Editing a minibinder against 7,8-dihydroneopterin aldolase

The target was 7,8-dihydroneopterin aldolase from Bacteroidota, possibly a single domain of it: MTSRIAIQNMQFHGFHGCLPEEAVIGTTYTVCVEFVFDIKTAAHNDSLEDTIDYGEVFDICKTVMLQRQKLIETVACKMFESLKKRFVMAQSIQLKLCKWHPPIDGPVEQACIILNT

The starting design was a 92-residue minibinder: DDEEEEREFIRRSFKFLLKLIRLPLRRIVRIIEDAIDEEDDDDDDDDDDLERVMRAIIQELRQMKRYIKNFLKYVEKMEKEEKKRKKKKKHQ

Predicted structure:
Amino acid sequence: MTSRIAIQNMQFHGFHGCLPEEAVIGTTYTVCVEFVFDIKTAAHNDSLEDTIDYGEVFDICKTVMLQRQKLIETVACKMFESLKKRFVMAQSIQLKLCKWHPPIDGPVEQACIILNT
Amino acid sequence: DDEEEEREFIRRSFKFLLKLIRLPLRRIVRIIEDAIDEEDDDDDDDDDDLERVMRAIIQELRQMKRYIKNFLKYVEKMEKEEKKRKKKKKHQ
Repeated sequence: MTSRIAIQNMQFHGFHGCLPEEAVIGTTYTVCVEFVFDIKTAAHNDSLEDTIDYGEVFDICKTVMLQRQKLIETVACKMFESLKKRFVMAQSIQLKLCKWHPPIDGPVEQACIILNT
Repeated sequence: DDEEEEREFIRRSFKFLLKLIRLPLRRIVRIIEDAIDEEDDDDDDDDDDLERVMRAIIQELRQMKRYIKNFLKYVEKMEKEEKKRKKKKKHQ
């Protein structure tokens, strides 16, 4: 059995970006995290200690989001490394960080960074 | 001068705010248009559909509220700092 654990569309308000007005107003960011992780032991024992804690994933992402950066690439990389350090039991990790309404001349809804192990 | 730069920054920030608000407004319009089109169908579970529509609209409105709140906090900060500068110059 191959299994995945996904935490989808975690929403944050952040102040990242190179423009000064972004540091004042901020915008919405969404984070999706997916782990390839064998759930057999956790399902057998019915134990939170044997699985990936969704709340802990959210708290890690929140902590990184609170530190303003100029580049969303930096935010994504810091978040990804923190998740890798904490969840060594995951076979692989995918992170998708999207910035709402990037300051682009044109009708662009989101700019996203996608990282995989 | 510093006052002109502050005024220009506030103007740029307001334009940025308007850009941020435009998309939630378009989504709200689309949510309502879709709900009107579905109302013409013969459906039996209107209570769940109405609650879903209203929650989606509230989510978009909360997003707009957050953007406006952050801009207004900045404007209030600048007005307070302007009052401090005028008081210092008056006492020199």

Two binder helices lay across the site. The first met a helical stretch of the target running from Pro20 to Ile25 and reached on to Trp100, His101 and Glu109. The second also touched that stretch, along with the target's strand residues His13, Thr27 and Thr28.

All structures and outcomes here were predicted by a model, and none was measured in an experiment. A script chose the edits, and each variant was built on and compared with the incumbent, the best design up to that point.

The first edit was L20Q, at a leucine in the first helix that rested against the target's His101. Predicted binding was essentially unchanged, and the starting design stayed. The glutamine only grazed Gly26, Thr27 and His101 of the target, and the binder's Phe71 lost contact with target Ile25. The leucine's packing apparently counted for little.

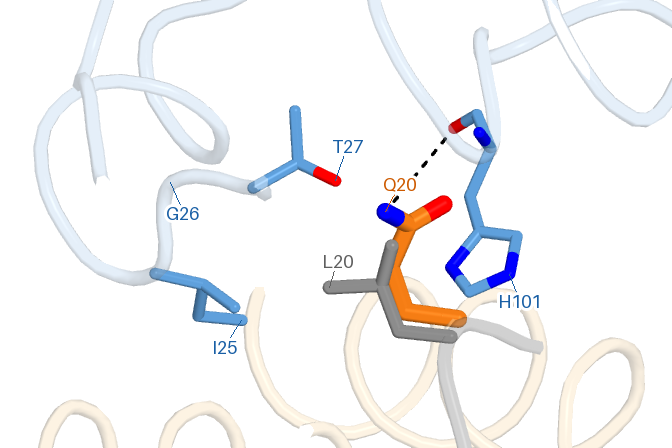
L20Q, with the old side chain in gray, the new one in orange, and target residues Ile25, Gly26, Thr27 and His101 in blue. Only one of the repeated predictions is pictured each time, with dashes for its possible hydrogen bonds; the discussion ignores those that don't recur across predictions.

S13W replaced a first-helix serine that just brushed the target's Glu21 and Ile25. The modelled interface deteriorated, and the edit was dropped. The binder could no longer be placed with confidence. A light contact does not guarantee spare room, and the large indole ring probably did not fit.

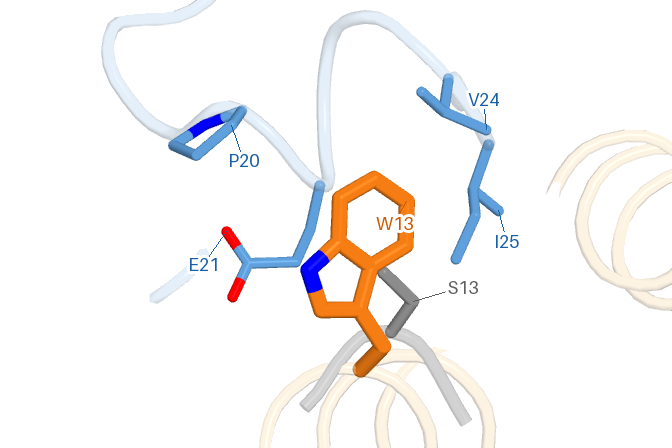
S13W beside the target's Pro20, Glu21, Val24 and Ile25.

The next variant combined F9N and Y67F. In the first helix, Phe9 covered the target's Pro20, Glu21 and Val24. In the second, Tyr67 lay against target His13 and Thr27 and hydrogen-bonded to Thr28. Predicted binding was weaker, so neither edit was kept. With no reliable pose, there were no new contacts to read. Losing a nonpolar ring or a bonding hydroxyl could each have hurt, and the variant could not separate the two.

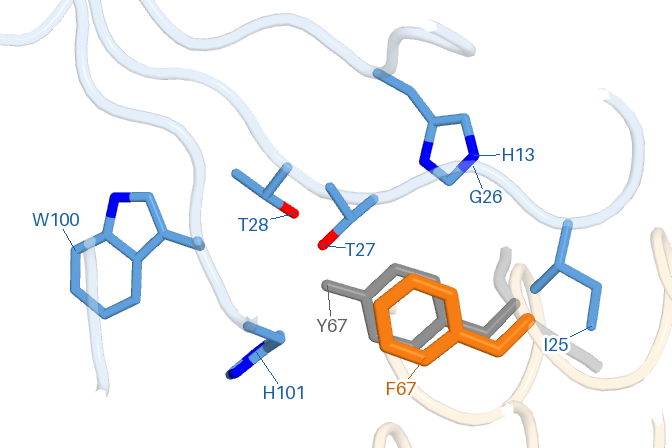
Y67F among target residues including His13, Thr27, Thr28 and His101.

N70V changed a second-helix asparagine that hydrogen-bonded to the target's His13 and the backbone of Ile25, while touching Phe15 and the rest of Ile25. The modelled interface was about as good as before, and the incumbent stood. Valine packed against the same residues without the bonds, and the binder's Arg12 picked up target Glu21. Nonpolar contact may have made up for the lost polar ones.

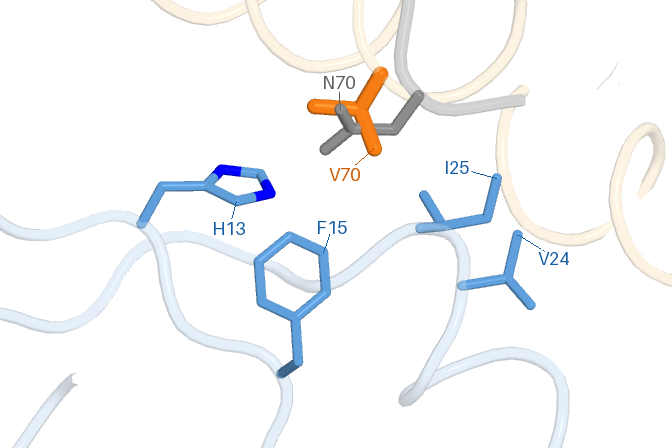
N70V with His13, Phe15, Val24 and Ile25 of the target.

F71L and Y74A came together in the second helix, where Phe71 sat on the target's Ile25 and Tyr74 on its Val24. Predicted binding barely moved, and the pair was not adopted. Each smaller side chain still reached its partner, though the salt bridge from binder Arg27 to target Glu109 disappeared. Neither ring seemed essential in this design.

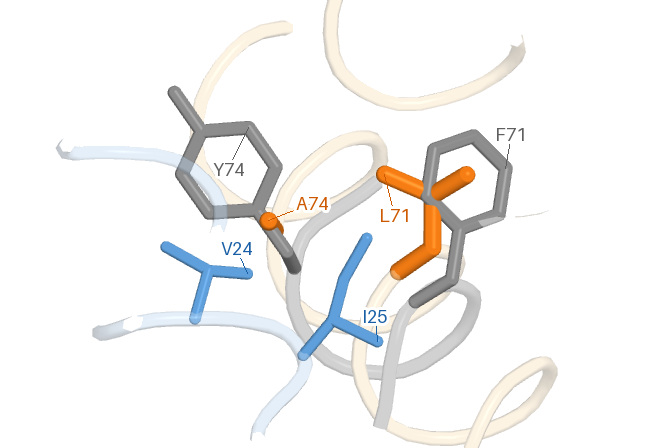
F71L and Y74A opposite the target's Val24 and Ile25.

L20I returned to the binder leucine lying on the target's His101. The modelled interface held level, leaving the starting design in place. Isoleucine touched the same histidine, which suggested that the position was fairly indifferent to side-chain shape.

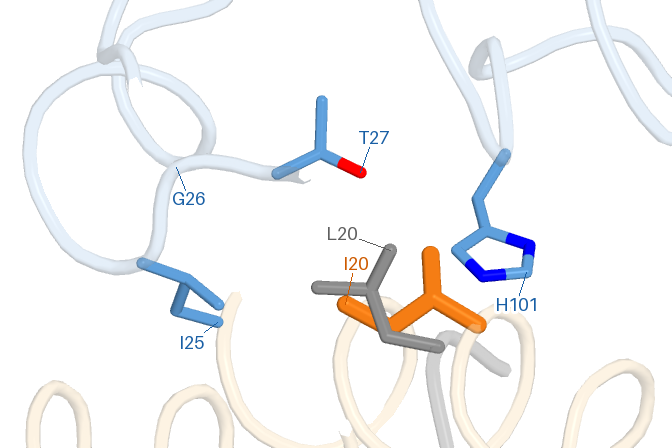
L20I near target residues Ile25, Gly26, Thr27 and His101.

P24N replaced a proline within the first helix that had only a glancing contact with the target's Trp100. Predicted binding was stronger, and this variant became the incumbent. The asparagine only skimmed target His101. Elsewhere, binder Arg12 gained contact with target Glu21, while binder Phe71 lost target Ile25. These shifts hardly explained the gain. Proline lacks the backbone NH that a helix uses for hydrogen bonding, so removing it may have steadied the helix.

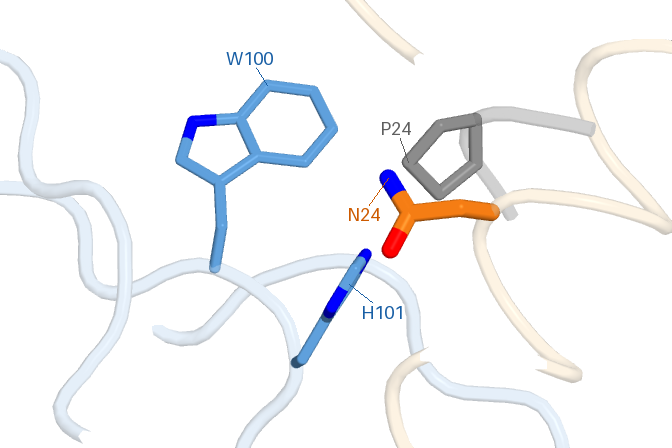
P24N next to the target's Trp100 and His101.

R66T shortened a second-helix arginine that leaned on the target's His13. It made no real difference to predicted binding and was not carried forward. Threonine kept the contact, although the binder's Tyr67 gave up a hydrogen bond to target His101. Arginine's length and charge appeared dispensable here.

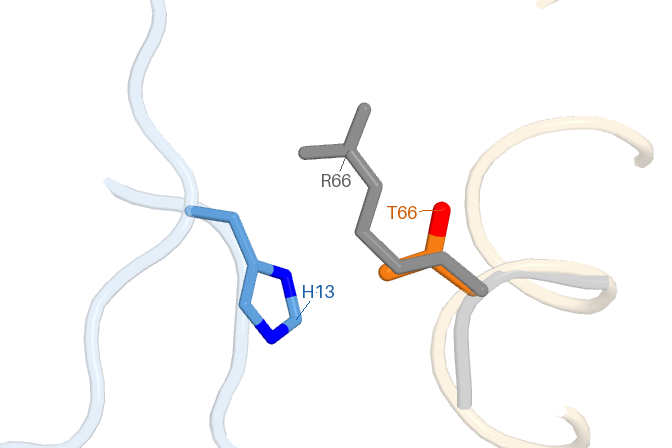
R66T and the target's His13.

L23I altered another first-helix leucine in contact with the target's His101. The modelled interface neither improved nor deteriorated, and the incumbent remained. Isoleucine lay against the histidine too, so one greasy side chain seemed to serve as well as the other.

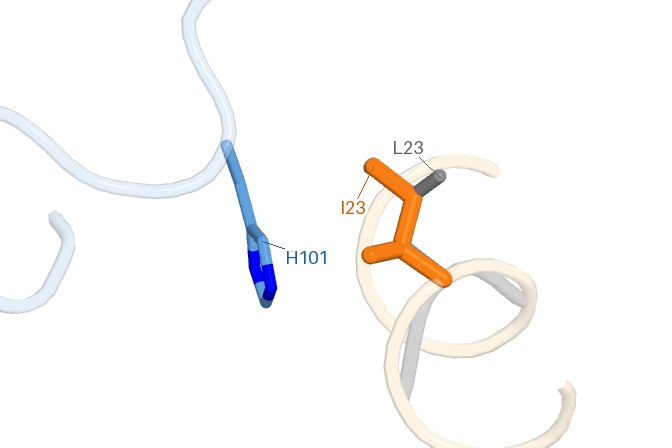
L23I alongside His101 of the target.

R12E reversed the charge of a first-helix arginine that by now both touched the target's Glu21 and formed a salt bridge with it. The result was weaker predicted binding, and the arginine stayed. The model found no convincing placement for the binder. The likely cause was repulsion, since a negative side chain would have faced target Glu21, with Glu22 next door.

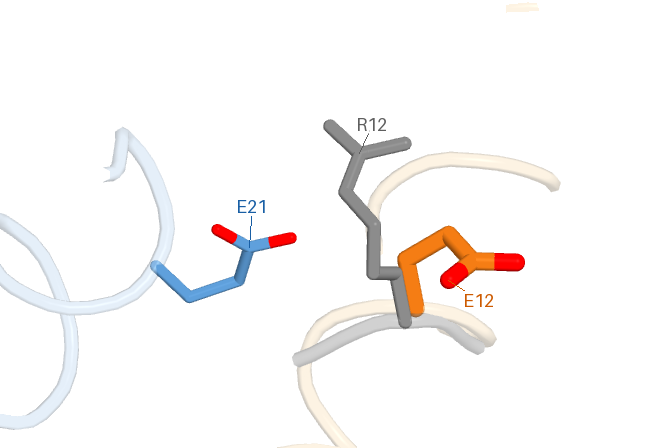
R12E with the target's Glu21.

F16M exchanged a first-helix phenylalanine that rested on the target's Glu21, Glu22 and Ile25. The modelled interface deteriorated, and the variant was set aside. Methionine reached the same residues, so the loss was not a matter of missing partners. A flat, rigid ring probably covered Ile25 and the nonpolar stems of the glutamates better than a slim, flexible chain could.

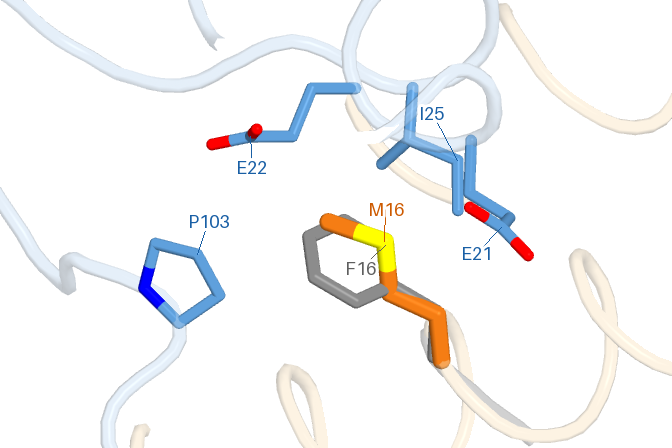
F16M against target residues Glu21, Glu22, Ile25 and Pro103.

R30H replaced a first-helix arginine that was salt-bridged to the target's Glu109. Predicted binding stayed roughly where it was, and so did the incumbent. The histidine had no consistent partner. The binder's Leu20 and Arg27 lost their packing on target His101 and Trp100, respectively, while its Gln63 gained a hydrogen bond to His101. The salt bridge was either worth little or offset by that rearrangement.

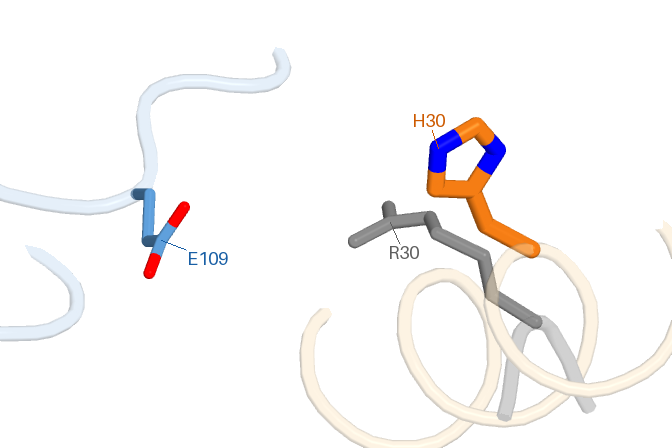
R30H and Glu109 of the target.

L23S put a small polar residue in place of binder Leu23, which lay on the target's His101. The modelled interface improved, and the serine joined Asn24 in a new incumbent. Serine kept touching the histidine and hydrogen-bonded to it, and the binder's Asn24 now bonded to it as well. Binder Tyr67 traded its bond to His101 for one to the backbone of target Thr28, and binder Gln63 settled against that threonine. Histidine can donate or accept hydrogen bonds, which may be why serine helped where isoleucine had not.

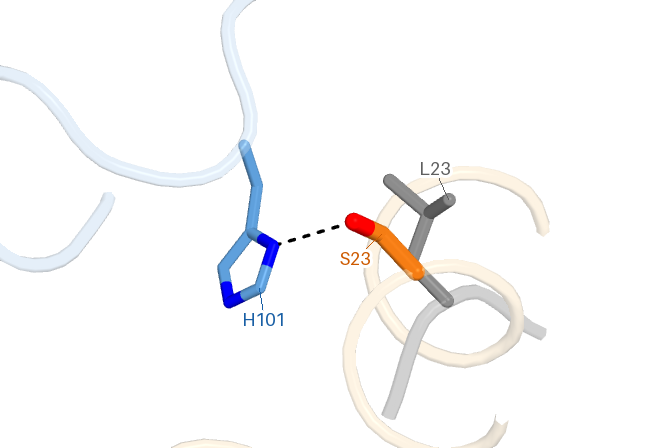
L23S beside the target's His101.

Q63N removed a methylene group from the second-helix glutamine resting on the target's Thr28. Predicted binding grew stronger, and the edit was carried forward. Asparagine stayed on Thr28 and added a hydrogen bond to target Gln11, while binder Arg30 came to pack against target Glu109. The shorter side chain may have held its amide at a better distance from the target's strands.

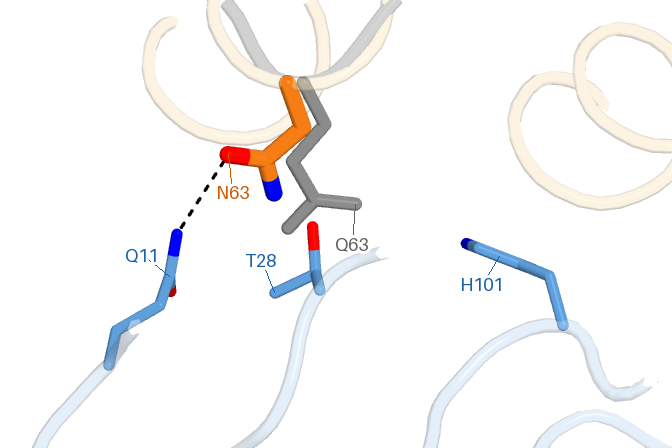
Q63N with target residues Gln11, Thr28 and His101.

F71I changed binder Phe71, which was again in contact with the target's Ile25. The modelled interface deteriorated sharply, and the phenylalanine was retained. Isoleucine still touched Ile25, and binder Tyr67 now did too. In the first helix, however, Leu17, Asn24 and Arg30 lost their packing on target Ile25, His101 and Glu109, respectively. Leucine had been tolerated at position 71, albeit with Y74A and in an earlier design, so losing the ring was an incomplete explanation. Isoleucine branches close to the backbone and may have disturbed how the helices sat together.

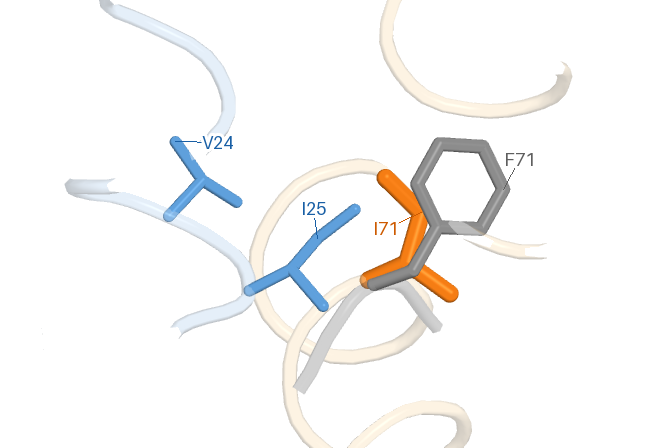
F71I near the target's Val24 and Ile25.

L17F enlarged a first-helix leucine that also touched the target's Ile25. Predicted binding came out weaker, and the incumbent kept its leucine. Phenylalanine met the same residue and found no new partner. Several binder side chains already surrounded Ile25, so the extra bulk may have crowded them.

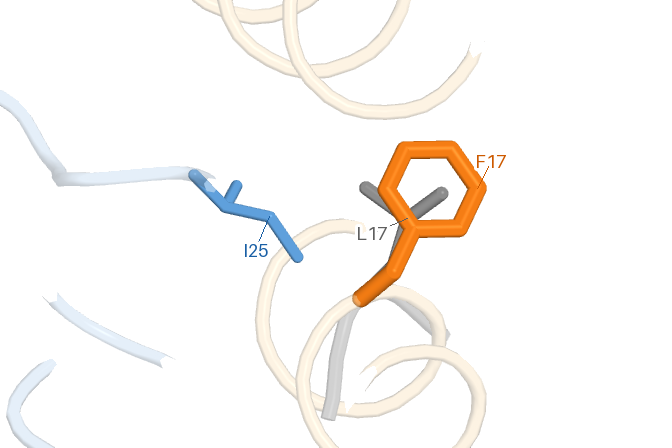
L17F and the target's Ile25.

Another variant paired L20Q with Y67Q. Binder Leu20 lay on the target's His101. Binder Tyr67 touched target His13, Thr27 and His101 and hydrogen-bonded to Thr28, including its backbone. The modelled interface improved, and both edits entered the incumbent. Gln20 bonded to the backbone of target His101, while Gln67 packed on target Ile25 and bonded to the backbone of Gly26. Binder Glu60 gained packing on target Trp100 and a bond to His101. Binder Arg27 shifted its packing from Trp100 to Glu109, and binder Gln59 left target Gln11.

The glutamine amides plausibly suited the exposed backbone of these target loops. L20Q alone had made no difference, but that was in the starting design, so neither edit could be given the credit by itself.

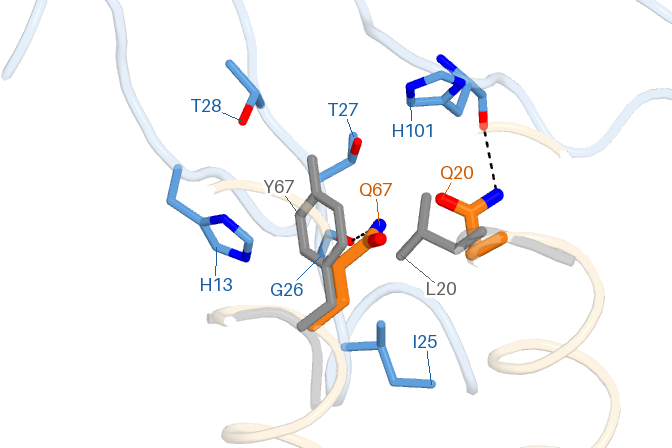
Y67Q and L20Q among the target's His13, Ile25, Gly26, Thr27, Thr28 and His101.

D47E lengthened a second-helix aspartate that had no lasting contact with the target. Predicted binding was much the same, and the edit was not taken up. Glutamate found no partner either, as might be expected when the same charge is kept away from the interface.

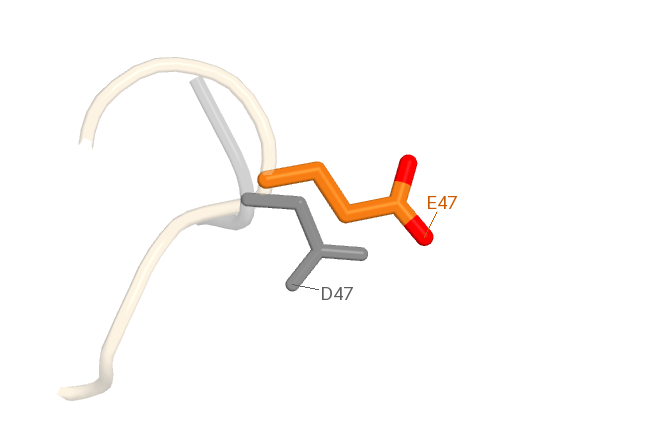
D47E, with no target residue near enough to be drawn.

The best design overall carried L20Q, L23S, P24N, Q63N and Y67Q. Its predicted binding was far stronger than that of the starting design, and its interface was modelled with confidence.

Its sequence was: DDEEEEREFIRRSFKFLLKQIRSNLRRIVRIIEDAIDEEDDDDDDDDDDLERVMRAIIQELRNMKRQIKNFLKYVEKMEKEEKKRKKKKKHQ

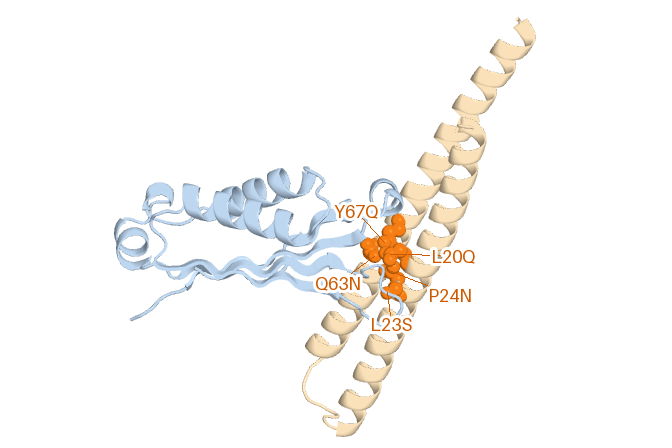
The final complex, with the target in pale blue, the binder in pale orange, and side chains that differ from the start as orange spheres.

The predictions favored a binder that treated the site as two kinds of surface. Over the target's Pro20 to Ile25, they favored well-fitted nonpolar side chains: phenylalanine at binder position 16, leucine at 17 and phenylalanine at 71, with Phe9 and Tyr74 completing the cover, though neither was tested alone. They also favored a positive residue at binder position 12, facing target Glu21.

Around the target's Gly26, Thr28 and His101, the predictions favored uncharged polar side chains able to form hydrogen bonds. The binder's Ser23, Asn24 and Asn63 each helped as single edits, and Gln20 and Gln67 helped as a pair. In the final model, Asn63 bonded to target Thr28 rather than Gln11, and the binder's Arg27 and Arg30 formed salt bridges with target Glu109. Binder positions 30, 66 and 70 each tolerated the substitution tried.

The changes to avoid, on these predictions, were large rings at binder positions 13 and 17, a negative charge at 12, methionine at 16, proline at 24, F9N together with Y67F, and above all isoleucine at 71.